Sequence changes in a minibinder against a DUF4351 domain-containing protein from Dorea

The target is a DUF4351 domain-containing protein from an unclassified Dorea species; the sequence used may be one domain of it.

Target sequence: MKDSQKKSTVLEGYTYFVEKVRENQRQEMNLEEAVDSAIKDCIDNHVLEDFFKNRRDEVKKMTHLDYTWEKRERLIRMEEYADGKAEGMREGEAAGMLKGKAAGIREGEAVGKLKGKIDSLMEILQELGDVPEALQTRIKSEKDLQVLTSWLKAVARADSVEEFQAKAGLL

Starting binder, the first template: SGLLEDIDGGLDEIIQSINNAPSDKALEVFQLFGIKLHIIRLKYEDVADSGDSQKEKERKKRPIRKQFEKLMREFRKARAALN

The predicted pose of the binder on its target:
């Protein structure tokens, strides 16, 4: 029995596999192509052959990009941030209700909803990349809650600031 | 900062488990986790070596960190079950 040799052969196979993937990437394959080609090379050259024959599909699945979790998290943060900002504004205005200013309370609630949506939109955009000053000014000046809501929906589906601008019609 | 160090620490942990595997079944399972983590490391390298801004690189590393953390939780669970 050669337990240390068997384990050493596994580790040498890892090194061979990873180097083949890197070689394939230098030949301009994307990661999925590079991994699949490296698995074939390993099988053809008897490097971890039985392992790769039995696990090829499972190993290839690790190359897939999972943007769904990131987009879902982005949407959840956007909704929670806007709701938290609006709630904080309502709590401050509840303290002011002792003064009996109904019109001021309605105006304060509208301003708080605008600010909450603007802050959420700006935070998410800043996570996507650099936000041009002109775009920041346009967003911060928007007074229509329906427009801001549509922009929040657009940014949730965007992978870049430029894509957001295209989806929002701000190019 | 830290994701590559964390991944390499995870690789060391899996390699140690390969070296101390109590059965052929455990060895095969630990081998699978090792290969999966190597692929996660290659994903990290693609982001790190890209021409993206530092802010964009950090954004792209987040799903990689989540994948790494999930893989390590699954690995430790499997190791406990196979010991």
């Amino acid at each position: 029995m050669k337990d240390s040799q068997k384990k050493s052969t596994v580790l040498e196979g890892y090194t061979y596999f990873v180097e083949k993937v890197r070689e394939n990437q230098r030949q301009e394959m994307n990661l999925e192509e590079a991994v699949d080609s490296a698995i074939k090379d390993c099988i053809d050259n008897h490097v971890l052959e039985d392992f790769f024959k039995n696990r090829r599909d499972e190993v290839k699945k690790m190359t897939h990009l999972d943007y769904t979790w990131e987009k879902r998290e982005r949407l959840i943060r956007m909704e929670e941030y806007a709701d938290g900002k609006a709630e904080g504004m309502r709590e401050g205005e509840a303290a002011g209700m002792l003064k009996g200013k109904a019109a001021g309370i309605r105006e304060g609630e509208a301003v708080g909803k605008l600010k909450g949506k603007i802050d959420s939109l700006m935070e998410i955009l800043q996570e996507l990349g650099d936000v041009p000053e002109a775009l920041q000014t346009r967003i911060k000046s928007e007074k229509d809650l329906q427009v801001l809501t549509s922009w929040l929906k657009a940014v949730a589906r965007a992978d870049s600031v430029e894509e957001f601008q295209a989806k929002a019609g701000l190019l | 900062s830290g994701l590559l160090e964390d991944i390499d620490g995870g690789l060391d942990e899996i390699i140690q488990s390969i070296n101390n595997a109590p059965s052929d079944k455990a060895l095969e399972v630990f081998q699978l986790f090792g290969i999966k983590l190597h692929i996660i490391r290659l994903k990290y390298e693609d982001v790190a070596d890209s021409g993206d801004s530092q802010k964009e690189k950090e954004r792209k590393k987040r799903p990689i960190r989540k994948q790494f953390e999930k893989l390590m939780r699954e690995f430790r669970k499997a190791r406990a079950a196979l010991n």

Every structure and every statement about binding here is computed; nothing has been measured in the laboratory.

The first variant changes three residues on one helix of the binder, helix 2: Gln31→Phe/Leu32→Tyr/Leu42→Ser. Together the swaps are predicted to be deleterious, and the template stays as it is. In the template, binder Gln31 lies against target Val10, Tyr14, Leu48 and Phe51, and its backbone hydrogen-bonds to Tyr14. Leu32 rests on target Phe51, Arg55 and Glu58, while Leu42 covers Val21 and Leu31. No reliable structure is predicted for the variant, so its new contacts cannot be described. One plausible contributor is Ser42, a small polar side chain where Leu42 had met two aliphatic target residues, but the three swaps cannot be separated.

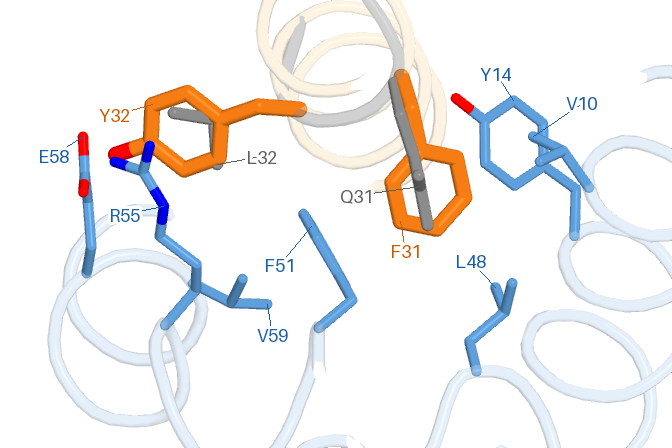
Close-up of Gln31→Phe/Leu32→Tyr, with the variant laid onto the earlier pose: old side chains gray, new ones orange, and target residues, including Val10, Tyr14, Phe51 and Arg55, blue. Here and below, any dashes link polar atoms that lie close in one sampled model; the description keeps to bonds found in a majority of the models.

Next comes Ile39→Leu/Leu42→Ile, again on helix 2 of the binder. The pair is predicted to be neutral, and the template is kept. Ile39 sits among target Val35, Val59, Met62 and Thr63; as Leu it touches Phe17, Val59 and Met62 instead. At position 42, Leu meets target Val21 and Leu31, whereas Ile meets Val21 and Arg22. All of these binder side chains are aliphatic and similar in size, which probably explains why exchanging one for another changes so little.

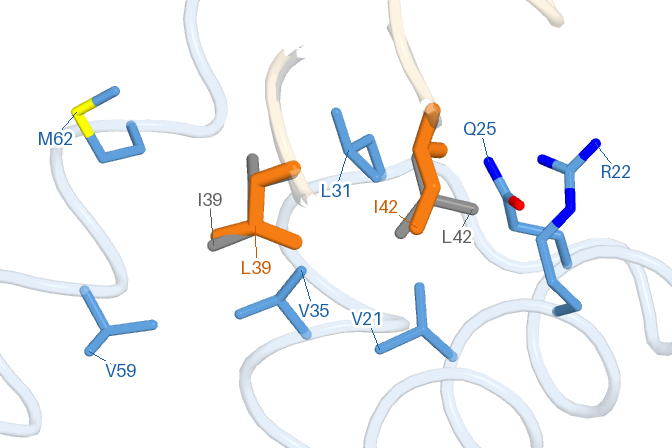
Close-up of Ile39→Leu/Leu42→Ile, with target residues including Val21, Leu31, Val35, Val59 and Met62.

A single swap follows on the same helix, Lys36→Tyr. It ranks better in the predictions and becomes the new template. Lys36 forms a salt bridge with target Glu58 and also lies against Met62. Tyr36 gives up the charge pairing but hydrogen-bonds to target Arg55 and Glu58, and its ring reaches Met62 and Trp69. The gain may come from an aromatic side chain that can also hydrogen-bond, suiting a patch that is part charged and part apolar. The pose shifts as well, altering contacts elsewhere, so the new side chain need not account for everything.

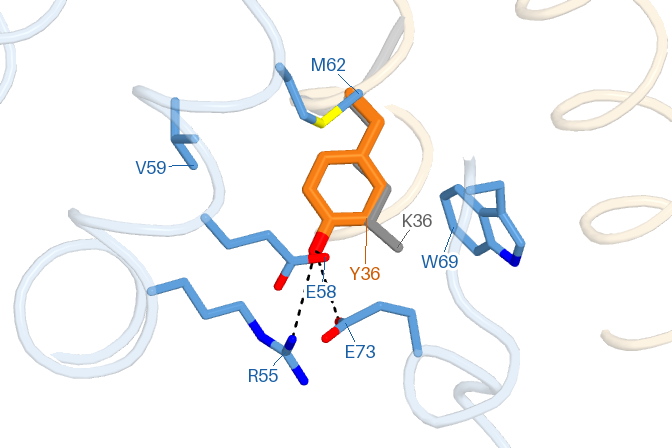
Close-up of Lys36→Tyr, with the old binder laid onto the new pose; target residues include Arg55, Glu58, Met62 and Trp69.

Gln31→Leu/Leu42→Phe returns to two positions already tried. Predicted affinity rises by a large margin, and both swaps are carried forward. Before the change, Gln31 touches target Val10, Tyr14 and Leu48 and makes its backbone hydrogen bond to Tyr14. Leu31 loses that bond but lies against Val10, Leu48 and Phe51. Phe42 extends the contact of Leu42 with Val21 to include Val18, Arg22 and Leu31. Binder His38 also gains a hydrogen bond to target Tyr14. The likely reason is that apolar side chains fit these largely apolar surroundings, with Phe covering more of them than Leu. The two swaps arrive together, so their shares are unknown.

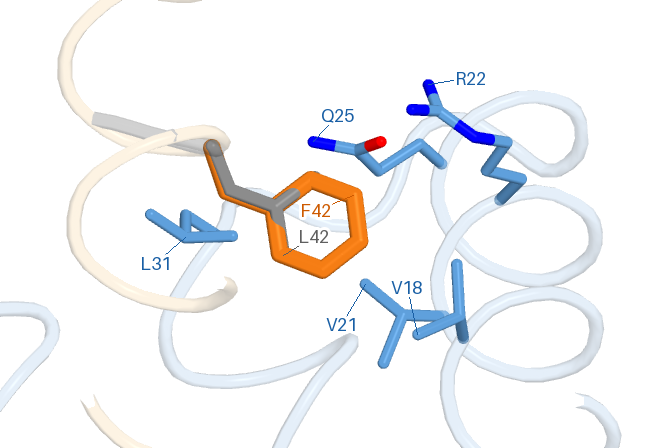
Close-up of Leu42→Phe, with the old binder laid onto the new pose; target residues include Val18, Val21, Arg22 and Leu31.

The following variant turns mainly to helix 1 of the binder: Ile18→Val/Asn19→Leu, with Gln54→Glu on helix 3. The combination is predicted to be neutral and is not adopted. Val18 keeps the contact of Ile18 with target Leu11. The backbone of residue 19 hydrogen-bonds to target Lys7 before and after, and the Leu side chain adds a contact with Leu11. Residue 54 has no steady target contact in either form. The added apolar contact seems too small to shift the ranking, at least in this company.

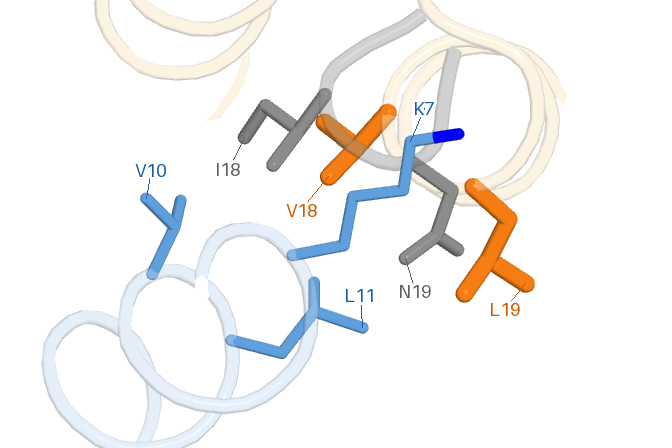
Close-up of Ile18→Val/Asn19→Leu, with target residues Lys7, Val10 and Leu11.

Asp46→Asn sits toward the far end of helix 2. This swap is also predicted to be neutral, leaving the template unchanged. Asp46 is only marginally close to target Gln25 and Leu31, while Asn46 hydrogen-bonds to Gln25. The pose moves, however, and binder residues Lys60 and Ile64 lose their contacts with target Leu65. The new hydrogen bond may simply be offset by those losses.

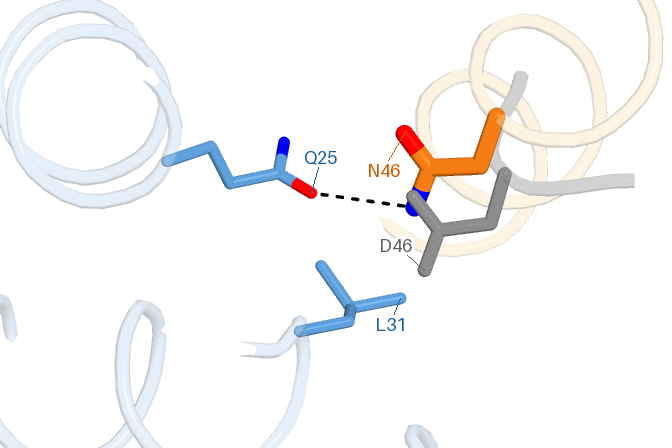
Close-up of Asp46→Asn, with target residues Gln25 and Leu31.

Asn19→Leu is now tested by itself. On its own it makes no predicted difference, and the template stands. The backbone hydrogen bond to target Lys7 survives, as a side-chain change readily allows, and Leu19 again gains contact with target Leu11. Its small apolar contribution appears tolerated but not enough to improve the ranking in this background.

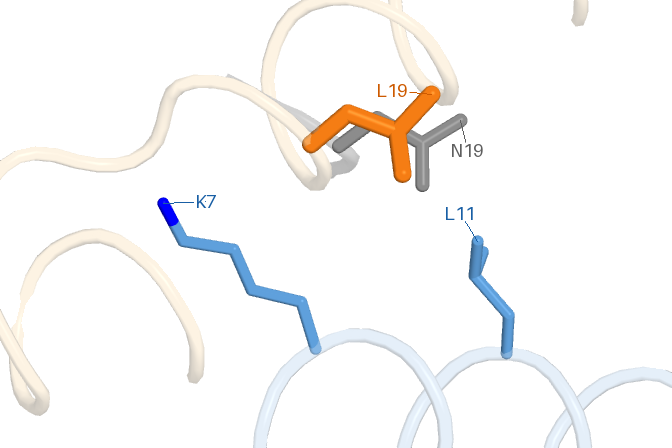
Close-up of Asn19→Leu, with target residues Lys7 and Leu11.

Three helix 2 swaps come together in Gly34→Leu/Tyr36→Lys/Asp49→Asn, which restores the original residue at position 36. The variant ranks better by prediction and replaces the template. Gly34 is barely within reach of target Tyr14, while Leu34 lies against it. Lys36 recovers its salt bridge with Glu58 and still touches Met62, though it gives up contact with Val59. Residue 49 has no steady target contact in either form. The new apolar contact with Tyr14 is a reasonable source of the gain, but the pose also shifts, and no variant isolates any of the three swaps. The return to Lys36 therefore does not show that Lys is better than Tyr there.

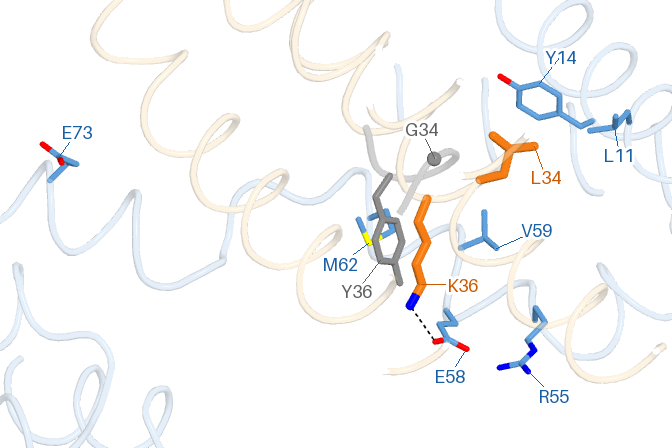
Close-up of Gly34→Leu/Tyr36→Lys, with target residues including Tyr14, Arg55, Glu58 and Met62.

Asp24→Asn/Leu31→Met alters the start and the middle of helix 2. The pair is predicted to be neutral, so neither swap is kept. Asp24 forms a salt bridge with target Lys6; Asn24, having no charge, only lies against it. Met31 touches the same three target residues as Leu31: Val10, Leu48 and Phe51. One flexible apolar side chain probably substitutes well for another here. The loss of the Lys6 salt bridge carries no visible penalty in this pairing, though an effect of one swap could mask that of the other.

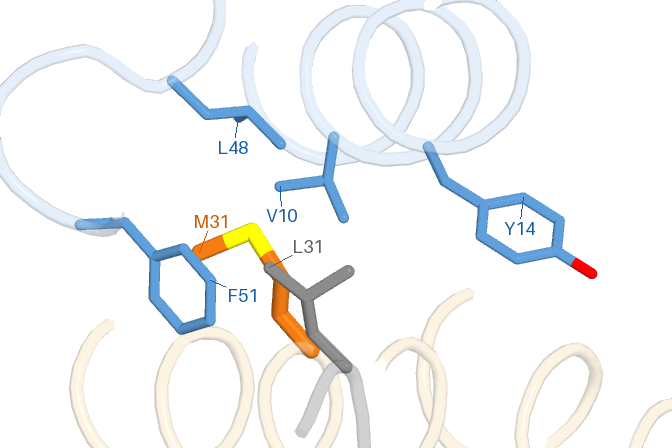
Close-up of Leu31→Met, with target residues Val10, Tyr14, Leu48 and Phe51.

Lys61→Leu lies on helix 3 of the binder. The predictions rate it neutral, and the template is retained. Neither Lys61 nor Leu61 has a steady contact with the target, which is probably why the exchange of a charged side chain for an apolar one leaves the ranking alone.

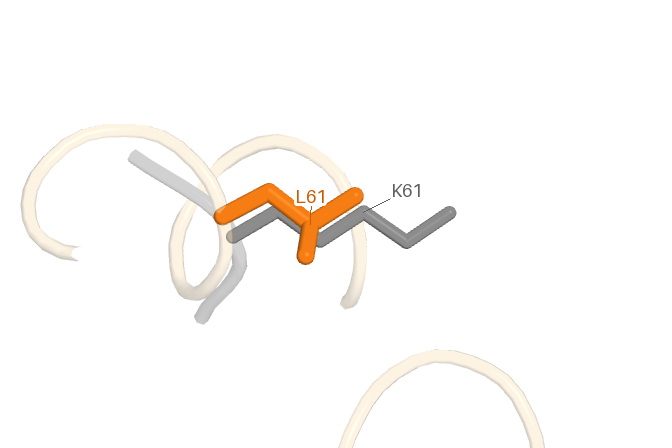
Close-up of Lys61→Leu; no target residue is close enough to be drawn.

Asn19→Leu/Asn20→Glu brings the earlier helix 1 swap back with a neighbor. This time the variant is predicted to be beneficial, and both residues enter the template. Leu19 does what it did before, keeping the backbone hydrogen bond to target Lys7 and adding contact with Leu11. Glu20, like Asn20, only just approaches Lys7. A negative charge near a positive Lys could help, but the contact is marginal, and binder Arg62 loses its salt bridge with target Glu73. The contacts do not fully explain the gain. Since Asn19→Leu alone was neutral in an earlier template, the credit cannot be assigned to either swap.

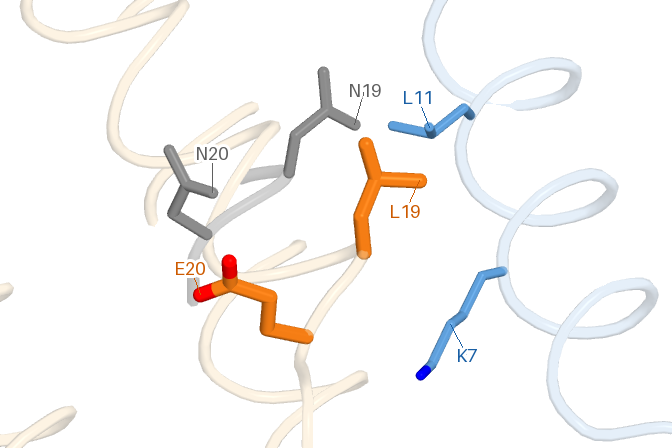
Close-up of Asn19→Leu/Asn20→Glu, with target residues Lys7 and Leu11.

Ile39→Phe/Glu45→Lys combines two more helix 2 positions. Predicted affinity falls by a large margin, and the template is unchanged. Ile39 fits against target Val35, Val59, Met62 and Thr63; Phe39 keeps three of these, loses Val59 and reaches Leu31. Glu45 forms a salt bridge with target Arg22, while Lys45 has no steady target contact. The pose shifts, and nearby binder residues lose contacts, among them Ile35 with Val59 and Lys36 with Glu58. A bulkier ring at 39 and a reversed charge near Arg22 are both plausible causes, and this variant cannot tell them apart.

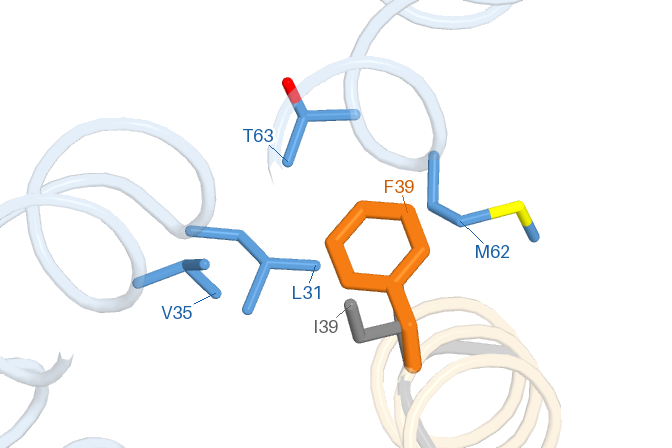
Close-up of Ile39→Phe, with the old binder laid onto the new pose; target residues are Leu31, Val35, Met62 and Thr63.

Leu19→Ala/Glu20→Ala/Lys36→Asp spans helices 1 and 2. The trio is predicted to be deleterious and goes no further. Ala19 retains the backbone hydrogen bond to target Lys7 but loses the side-chain contact with Leu11, and Ala20 remains at the edge of Lys7. Asp36 abandons Glu58, as might be expected of two negative charges, and instead forms a salt bridge with target Arg72 and a hydrogen bond to Trp69. Those new polar contacts evidently do not rescue the variant, although the share of each swap is unresolved.

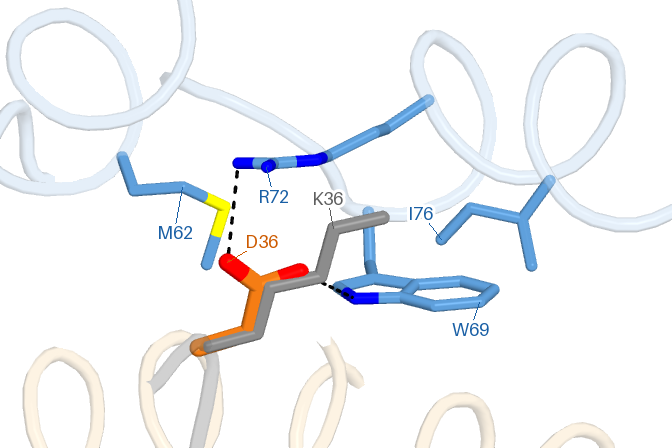
Close-up of Lys36→Asp, with the old binder laid onto the new pose; target residues include Met62, Trp69 and Arg72.

Pro63→Ala is a single swap on helix 3. It is predicted to be neutral, and Pro63 stays. The Pro side chain is only marginally close to target Leu65 and Trp69, and the smaller Ala is just as peripheral, near Tyr67, Trp69 and Glu70. Around it, binder Lys60 gains contact with target Tyr67 while binder Gln67 loses Met62. With so little contact at stake, a flat result is unsurprising.

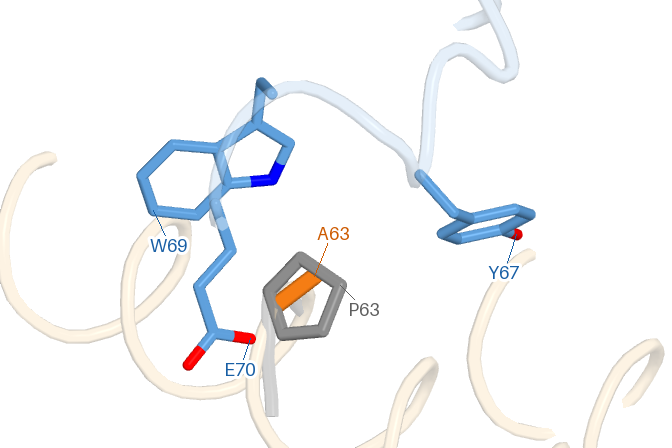
Close-up of Pro63→Ala, with the old binder laid onto the new pose; target residues are Tyr67, Trp69 and Glu70.

Glu20→Arg/Ile39→Val revisits helix 1 and the middle of helix 2. The result is predicted to be neutral, and the template is kept. Arg20, despite its opposite charge, stays as marginal to target Lys7 as Glu20. Val39 holds on to Met62 and Thr63 but loses Val35 and Val59. A slightly smaller aliphatic side chain seems acceptable at 39, and the charge at 20 appears to matter little, unless the two effects cancel.

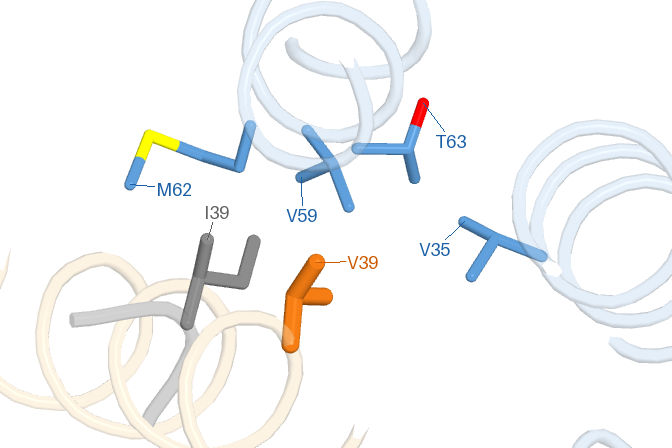
Close-up of Ile39→Val, with target residues Val35, Val59, Met62 and Thr63.

The best design overall is therefore the template that gained Leu19 and Glu20. Relative to the start it carries Asn19→Leu/Asn20→Glu/Gln31→Leu/Gly34→Leu/Leu42→Phe/Asp49→Asn, and its predicted affinity is far higher.

Final binder: SGLLEDIDGGLDEIIQSILEAPSDKALEVFLLFLIKLHIIRFKYEDVANSGDSQKEKERKKRPIRKQFEKLMREFRKARAALN

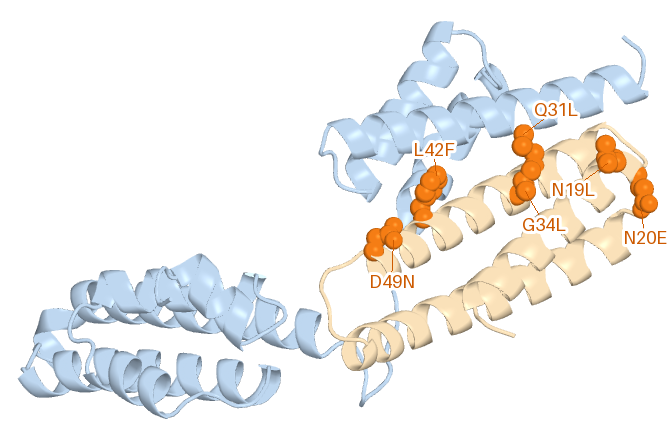
The whole final complex, with the target pale blue, the binder pale orange and the side chains that differ from the start shown as orange spheres.

Taken together, the predictions favor a binder whose helix 2 supplies most of the interface. Its apolar face is the core. Position 31 favors a flexible apolar side chain, Leu or Met, against target Val10, Leu48 and Phe51. Position 42 favors Phe against Val18, Val21, Arg22 and Leu31, although its benefit was seen only alongside Leu31. Leu34 adds contact with Tyr14, again without isolated proof. Position 39 accepts Ile, Leu or Val; Phe is best avoided, with the caution that it was tried only beside a charge reversal at 45.

Around this core, charge should complement the target. Glu45 pairs with Arg22, and Lys there is a risk. Position 36 can work as Lys, pairing with Glu58, or as Tyr, but Asp appears unfavorable in combination. Asp24 pairs with Lys6, though Asn is tolerated in the one pairing tried. On helix 1, Leu19 offers a modest apolar contact with Leu11 whose value seems to depend on its context. Positions 61 and 63 hardly meet the target, so the predictions give little reason to spend changes there.